The target was the protein component of bacterial ribonuclease P, the enzyme that trims the leader from precursor transfer RNAs. The sequence used here came from a member of the Gammaproteobacteria and may represent a single domain.

Target sequence: MTNNDYKYPKTARLLSSKQFKNVFDFSDKKIHQPHLMTFIKKNELKNARLGLAITKKKVPTAVARNNLKRLIREDFRICNKNLGNVDIVFIVKKPIKEISDNELKKQIKVIFNKIMSYKV

The site centred on a target helix carrying S17, K18, F20, K21, F24 and D25. Beside it lay the strand residues L52 and I91 and the loop residues L15, S16, A53, I54, T55, K56, K57 and K58. The surface therefore combined exposed aromatic rings with many lysines.

The binder was a nanobody, a single antibody domain that recognises its target mainly through three loops, CDR1 to CDR3. Its residues were numbered sequentially along the chain.

Starting design: EVQLVESGGGLVQPGGSLRLSCAASGFMLDQLTMAWFRQAPGKEREFVAESNGFGTTKYGASVVGRFTMSRDDSKNTVYLQMNSLRAEDTAVYYCAATFEFFSDREYIYWGQGTLVTVSS

Structure prediction before any mutation:
């Protein structure tokens, strides 16, 4: 087990290729921002789950990939109680090297706000 | 849903060349690790080639130096250029895919295959 399991438990993660495949193949909704997008699928659990599809092609450095993961996880944690029973996968559509952390945070927040608004 | 459709198989003489194509749909090719496999009658499926999201390729020992895999992300298509063909290359060739952001090599999408016959 990793040292992050307590903060981001396995029950809140998409961990396998098959879990990601299920969301990509059968998503109920897609939400776009300029550099990020999400696939959203209702699940049969009692909680939301988050998957992060961040490729080396779009985000070449490990530091940048880990920073983006951290930003997304922060908003997921904050929004958790209002997300409902959905699997959420984030994808990087365009390279992010030329945009600020503030712009990334903005796009992430818009996505989560849209997820929460469709739940109600 | 991701779908993979192979084409370009056929009959070719020993020493000849053939180019296979695999058209991907339903997902962005740049998010996928793509591969070619082959299966001759009565034999186990054999790895042929793999291209990750960076365009870097790996080859099976039996085909290295003779086969070249390439990808055209703008056409959502991968290719296998097969040169110096031998009778032992006779097989059904399958295109396969998995997610680039996983390190496991569980290929989760498969095409229907295209037959290559190398015969005098």

In the starting model, the binder's CDR3 lay along the helix, CDR1 reached towards I91 and K58, and CDR2 approached K56 and K57. All structures and binding effects described here were computed; none was measured. Replacements were tried in succession, each on the working design, meaning the best predicted binder up to that point.

### N52→D

The first variant altered CDR2. N52 made no steady contact with the target in the starting design, and the replacement exchanged its neutral amide for a negatively charged carboxylate.

In this model, N52→D appeared to leave the binder no better or worse at binding the target, and the working design was unchanged. D52 also lacked a steady contact. The added charge, though of the sign that lysines attract, presumably lay too far from them to matter.

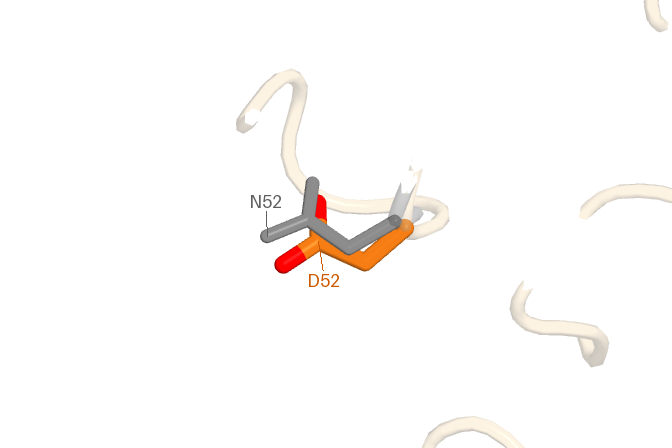
Close-up of N52→D, with the old side chain gray and the new one orange; no target residue (blue in these views) was close enough to be drawn. Only one of the repeated predictions is pictured each time, with dashes for its possible hydrogen bonds; the description keeps to bonds found in a majority of the models.

### F27→N

F27, in CDR1, packed against the target's F24, F39 and I91. The replacement put a small polar amide in place of the aromatic ring.

F27→N probably made no difference to binding by prediction, and it was not carried forward. N27 held no steady contact. M28 moved its packing from I91 to F24, while Q31 lost its hydrogen bond to the backbone of V92 and F101 its contact with T55. The new contact with F24 may have offset part of the loss.

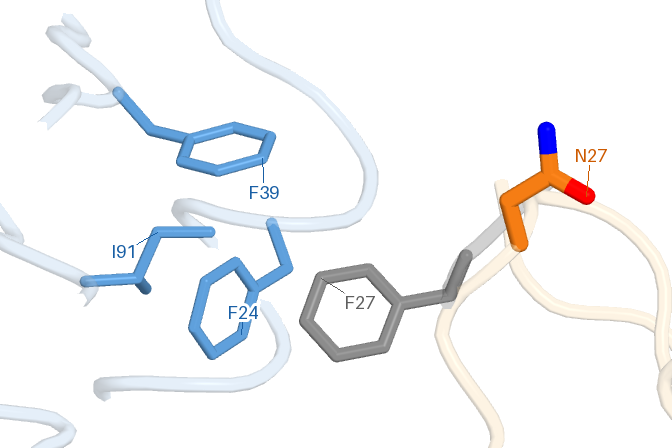
Close-up of F27→N, with the target's F24, F39 and I91.

### F101→L

F101, in CDR3, packed against F20, F24, A53 and T55 of the target, bridging the helix and the neighbouring loop. Leucine kept the position hydrophobic but removed the aromatic ring.

Should F101→L be made, recognition of the target was predicted to deteriorate severely; the working design stood. The model did not place L101 reliably, so its contacts could not be read. Loss of the broad aromatic surface is one possible reason.

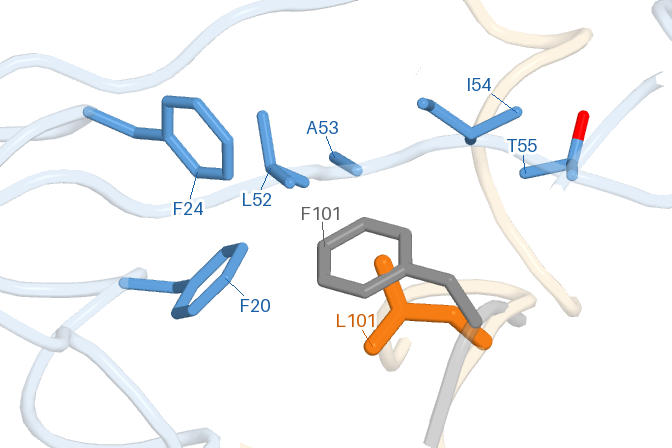
Close-up of F101→L, with the target's F20, F24, L52, A53, I54 and T55.

### Q31→H

Q31, in CDR1, packed against the target's I91 and formed a hydrogen bond to the backbone of V92. Histidine substituted a polar ring for the flexible amide.

In terms of predicted binding, Q31→H was a step backward from the working design, and it was set aside. The position of H31 was uncertain in the model, so the fate of the original contacts, and with it the cause, remained unclear.

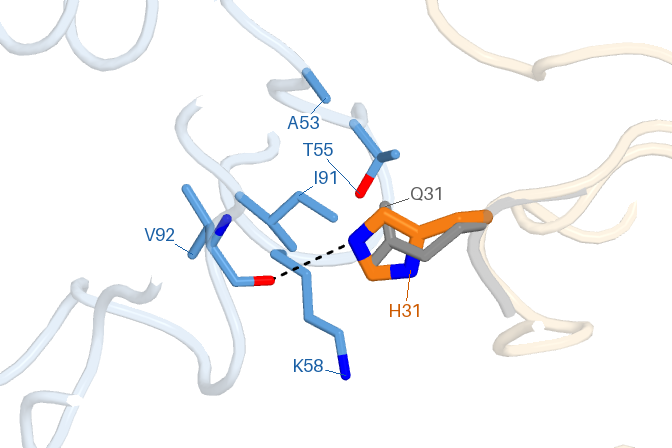
Close-up of Q31→H, with the target's A53, T55, K58, I91 and V92.

### F102→L

F102, in CDR3, packed against L15, S16, S17 and F20 at the start of the target's helix. The replacement was again phenylalanine to leucine, one position along from F101.

F102→L was expected to improve binding, and it was carried into the working design. L102 kept its packing on S17 and F20 but gave up L15 and S16. Contacts in CDR1 also thinned: F27 left F39, M28 left I91, and Q31 lost its hydrogen bond to the backbone of V92. The contacts thus do not explain the gain, although the smaller side chain may have fitted more easily beside the serines.

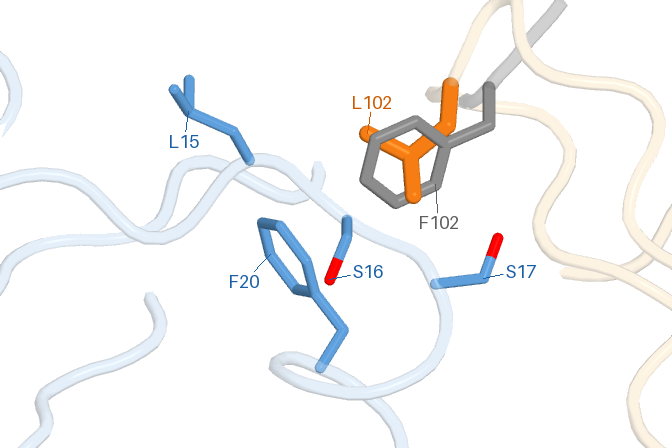
Close-up of F102→L, with the target's L15, S16, S17 and F20.

### F101→V

With L102 in place, position 101 was revisited. F101 still packed against the target's F20, F24, A53 and T55, and valine offered a smaller, branched hydrophobic side chain.

The variant F101→V was annotated as affinity-preserving, again a prediction, and the working design was retained. V101 left the two phenylalanines and packed against A53, I54 and T55. M28 regained I91, L102 regained L15, and D104 packed on S17. These additional contacts may have compensated for the lost ring. Why valine was tolerated and leucine was not is unclear, particularly as the two were tried beside different residues at 102.

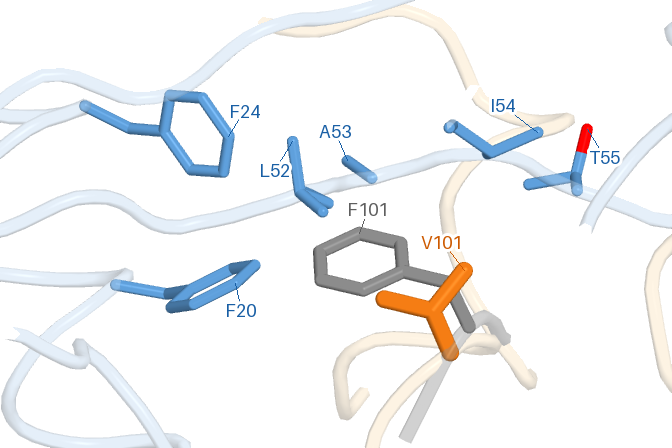
Close-up of F101→V, with the target's F20, F24, L52, A53, I54 and T55.

### F99→I

F99, in CDR3, packed against S17, F20, K21 and F24, along the exposed face of the target's helix. Isoleucine was hydrophobic but not aromatic.

In this model, F99→I appeared to leave the binder much worse at binding the target, and it was rejected. I99 touched only F24, and E106 lost its salt bridge with K18. D30 gained packing on K57, and Q31 regained a hydrogen bond to the backbone of V92, evidently without making up the deficit. The likeliest reason is the loss of the flat aromatic surface against the helix.

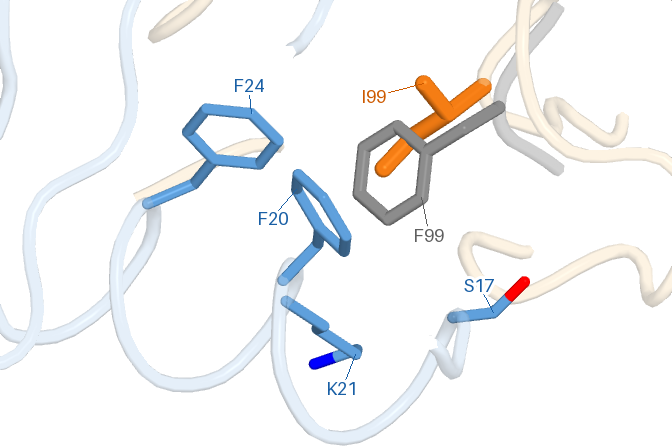
Close-up of F99→I, with the target's S17, F20, K21 and F24.

### F99→R

The same phenylalanine, with the same four helix contacts, was next exchanged for arginine, which is long and positively charged.

F99→R probably impaired binding severely, according to the prediction, and the working design stayed as it was. R99 had no reliable position in the model. A positive charge placed near K21 would be expected to meet repulsion, besides forfeiting the aromatic packing.

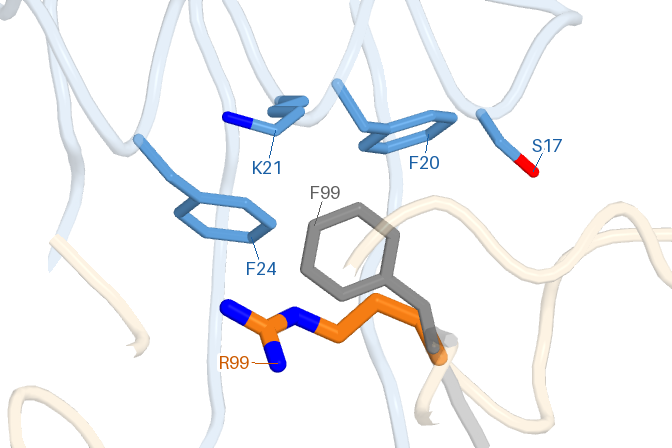
Close-up of F99→R, with the target's S17, F20, K21 and F24.

### I108→V

I108, late in CDR3, packed against the target's S17 and K21. Valine shortened this hydrophobic side chain by one carbon.

Should I108→V be made, recognition of the target was predicted to improve, and the replacement joined F102→L in the working design. V108 retained both contacts, and the neighbouring Y109 gained packing on D25. This slightly closer engagement by Y109 may have contributed, but so small a change in contacts hardly accounts for the gain.

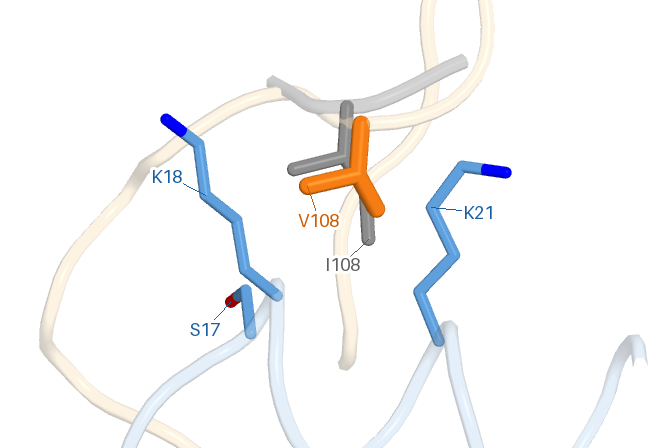
Close-up of I108→V, with the target's S17, K18 and K21.

### M28→F

In the working design M28, in CDR1, made only marginal contact with the target's K58 and I91. Phenylalanine offered a larger, aromatic surface at the edge of the site.

In terms of predicted binding, M28→F was neither a gain nor a loss relative to the working design, which was kept. F28 packed against M37, F39 and I91, and Q31 gained packing on T55. The extra hydrophobic contact brought no predicted benefit, perhaps because it lay at the periphery.

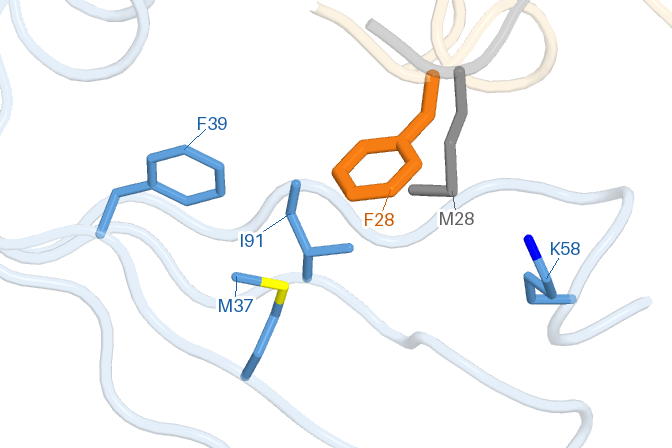
Close-up of M28→F, with the target's M37, F39, K58 and I91.

### D30→R

D30, in CDR1, packed against the target's K57 and formed a salt bridge with K58. Arginine reversed its charge.

D30→R was expected to weaken binding, and it was not adopted. R30 retained only a slight contact with K57, and the salt bridge was gone. Repulsion between the arginine and the two lysines is the probable reason.

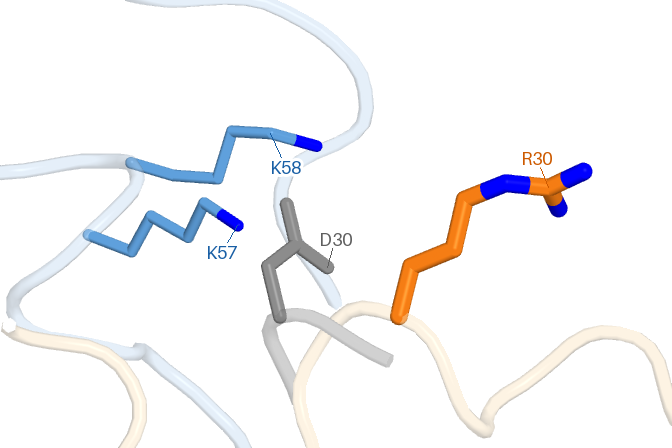
Close-up of D30→R, with the target's K57 and K58.

### V108→E

V108, itself a recent replacement, packed against S17 and K21 of the target. Glutamate introduced a negative charge close to the helix lysines.

The variant V108→E was annotated as affinity-lowering in the prediction, and valine was retained. E108 nevertheless gained a salt bridge with K18 and a hydrogen bond to S17, and it packed on S17, K18 and K21. In exchange, T98 and D104 lost hydrogen bonds to S17, and L102 lost its packing on S16. The new polar contacts may not have repaid this disruption.

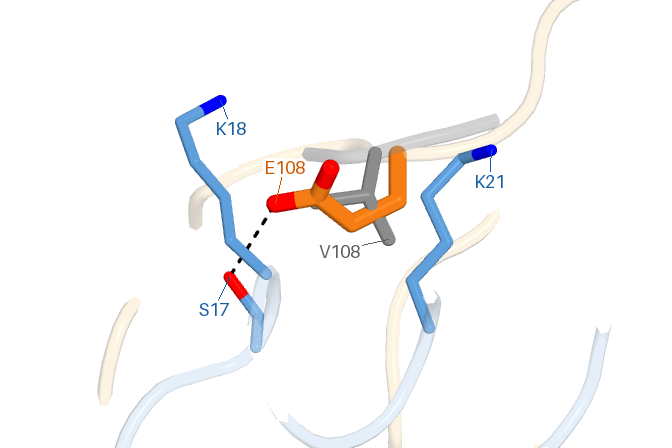
Close-up of V108→E, with the target's S17, K18 and K21.

### F27→T

F27 packed only against the target's F24 in the current working design. Threonine was smaller and partly polar.

In this model, F27→T appeared to leave the binder no better or worse at binding the target, and it was not carried forward. T27 made no steady contact, while M28 gained packing on F24 and F39, and F101 on T55. As with asparagine, neighbouring side chains may have covered for the missing ring.

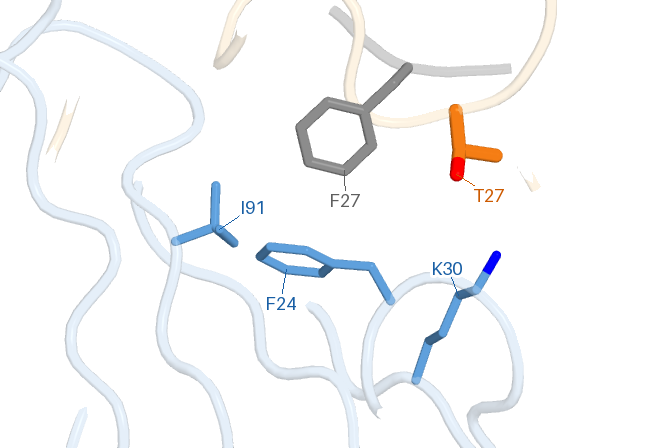
Close-up of F27→T, with the target's F24, K30 and I91.

### F99→R, with V108 present

Arginine was tried again at position 99, now beside V108. F99 still packed against S17, F20, K21 and F24 of the target.

The replacement probably impaired binding severely, as the earlier prediction had also indicated, and F99 was kept. R99 again lacked a dependable position. The change at 108 had not made the site more tolerant of a positive charge in place of the ring.

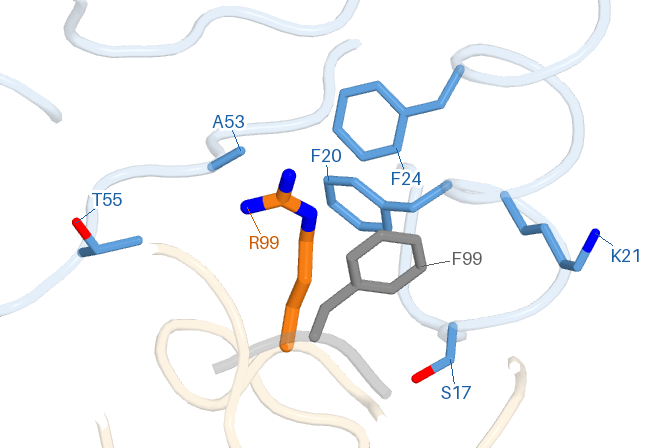
Close-up of F99→R beside V108, with the target's S17, F20, K21, F24, A53 and T55.

### E106→T

E106, in CDR3, packed against the target's K18 and formed a salt bridge with it. Threonine was shorter and uncharged.

Should E106→T be made, recognition of the target was predicted to continue essentially unaltered; the working design stood. T106 only grazed S17 and K18, and F54 lost its packing on K57. The salt bridge therefore seemed to add little net binding, possibly because exposed charges are also well satisfied by water.

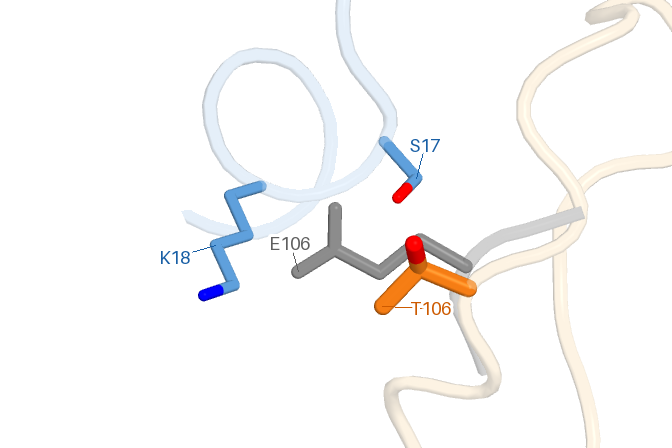
Close-up of E106→T, with the target's S17 and K18.

### F54→G

F54, in CDR2, packed against K56 and K57 in the target's loop. Glycine removed the side chain altogether.

In terms of predicted binding, F54→G was neither a gain nor a loss relative to the working design, and it was not adopted. G54 made no steady contact. The packing of F54 on the lysines was apparently dispensable, perhaps because mobile, charged side chains offer an aromatic ring a poor hydrophobic partner.

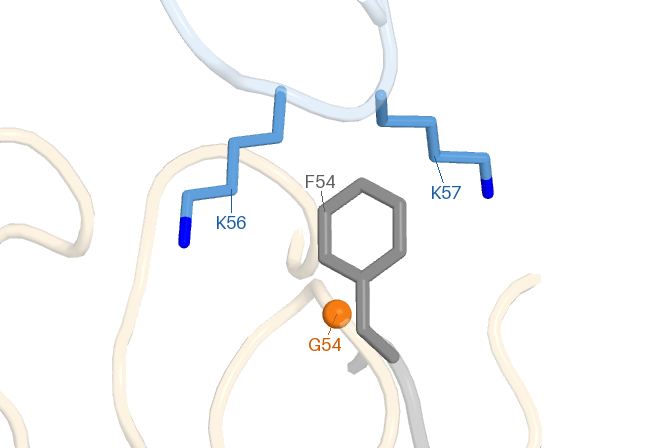
Close-up of F54→G, with the target's K56 and K57.

### F99→L

Leucine was the next residue tried at position 99, where F99 packed against the target's S17, F20, K21 and F24. It preserved hydrophobicity and much of the bulk.

F99→L was expected to weaken binding greatly, and the phenylalanine remained. L99 still packed on S17, F20 and F24, losing only K21, while T98 lost its hydrogen bond to S17. F27 gained F39, and Q31 gained packing on I91 and a hydrogen bond to the backbone of V92. That so much contact survived suggests that aromaticity itself mattered here.

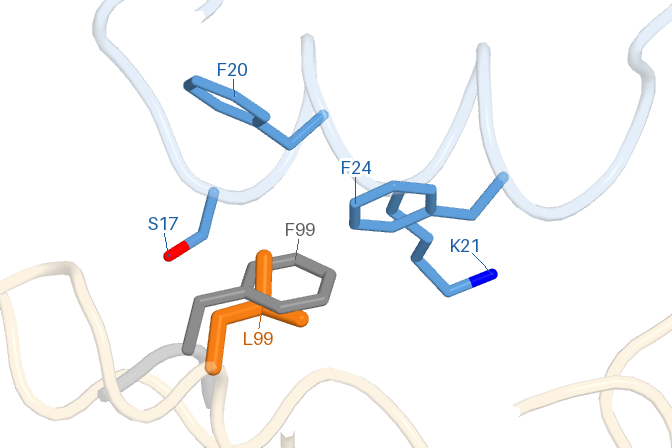
Close-up of F99→L, with the target's S17, F20, K21 and F24.

### Q31→L

Q31 made only slight contact with the target's A53, T55, I91 and V92 in the working design. Leucine replaced its polar amide with a hydrophobic side chain of similar size.

The variant Q31→L was annotated as affinity-enhancing, a prediction that brought it into the working design with F102→L and I108→V. L31 packed firmly on I91, and E1 gained packing on D25, though F54 lost K57. Pairing one hydrophobic side chain with another is the likely reason.

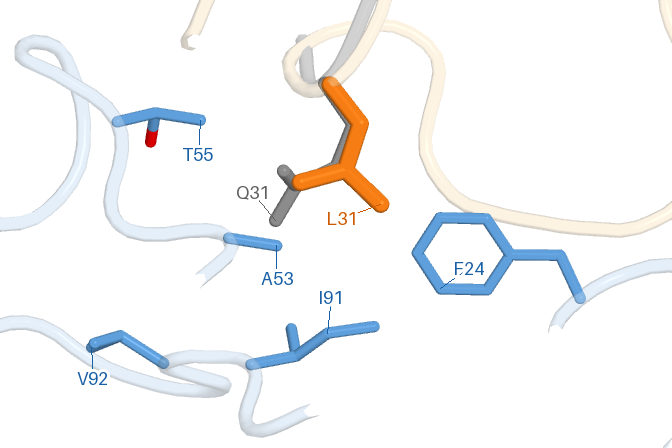
Close-up of Q31→L, with the target's F24, A53, T55, I91 and V92.

### L102→S

L102, the replacement made earlier in CDR3, packed against the target's S16, S17 and F20. Serine was smaller still, and polar.

In this model, L102→S appeared to leave the binder no better or worse at binding the target, so leucine was kept. S102 packed on S17 and F20 and formed a hydrogen bond to S17. F54 regained K57, F101 gained T55, and E100 formed a hydrogen bond to the backbone of K56, while E1 lost D25 and D30 lost K57. The new hydrogen bond may have offset the reduced hydrophobic surface.

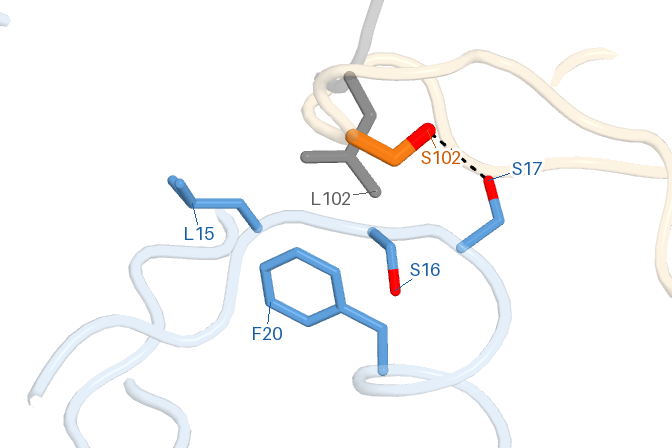
Close-up of L102→S, with the target's L15, S16, S17 and F20.

### The final design

The best design overall combined Q31→L, F102→L and I108→V, and was predicted to bind far better than the starting design.

Final design: EVQLVESGGGLVQPGGSLRLSCAASGFMLDLLTMAWFRQAPGKEREFVAESNGFGTTKYGASVVGRFTMSRDDSKNTVYLQMNSLRAEDTAVYYCAATFEFLSDREYVYWGQGTLVTVSS

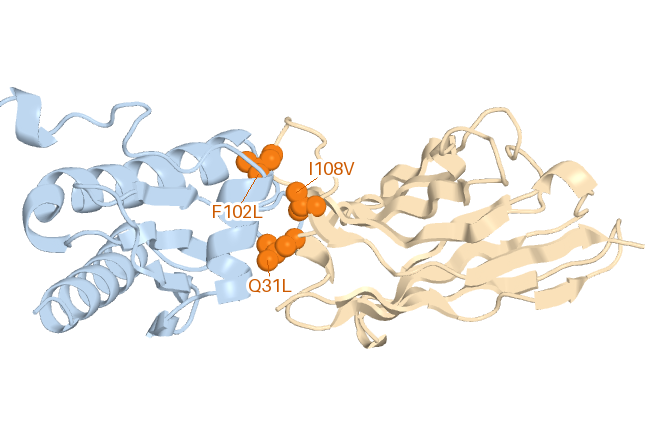
The whole final complex, with the target pale blue, the binder pale orange and the side chains that differ from the start shown as orange spheres.

### What this target wants from a binder

The predictions favoured an aromatic anchor on the helix above all. F99, against S17, F20, K21 and F24, was the clearest case: isoleucine, leucine and arginine were all predicted to be much worse. F101 also contributed hydrophobic contact, but the requirement there was less certain, since leucine was strongly unfavourable and valine was tolerated in a different background.

Around this anchor, compact side chains appeared to suit the target. At 102, leucine was preferred to phenylalanine, and serine did about as well as leucine. At 108, valine was preferred to isoleucine, whereas glutamate was unfavourable despite its salt bridge with K18. At 31, leucine against I91 was favoured over glutamine, and histidine had fared worse than glutamine.

The lysines favoured negative charge selectively. An acid at position 30, facing K57 and K58, was preferred to arginine, though no neutral residue was tried there. E106 could be replaced by threonine without predicted loss. D73, D104 and Y109 also made polar contacts in the final model, but were never varied, so their importance remains open.

Positions 27, 28, 52 and 54 tolerated the replacements tried and offered no predicted gain. The predictions therefore advise against giving up the ring at 99, placing positive charge at 30 or 99, or judging a replacement by its number of new contacts alone.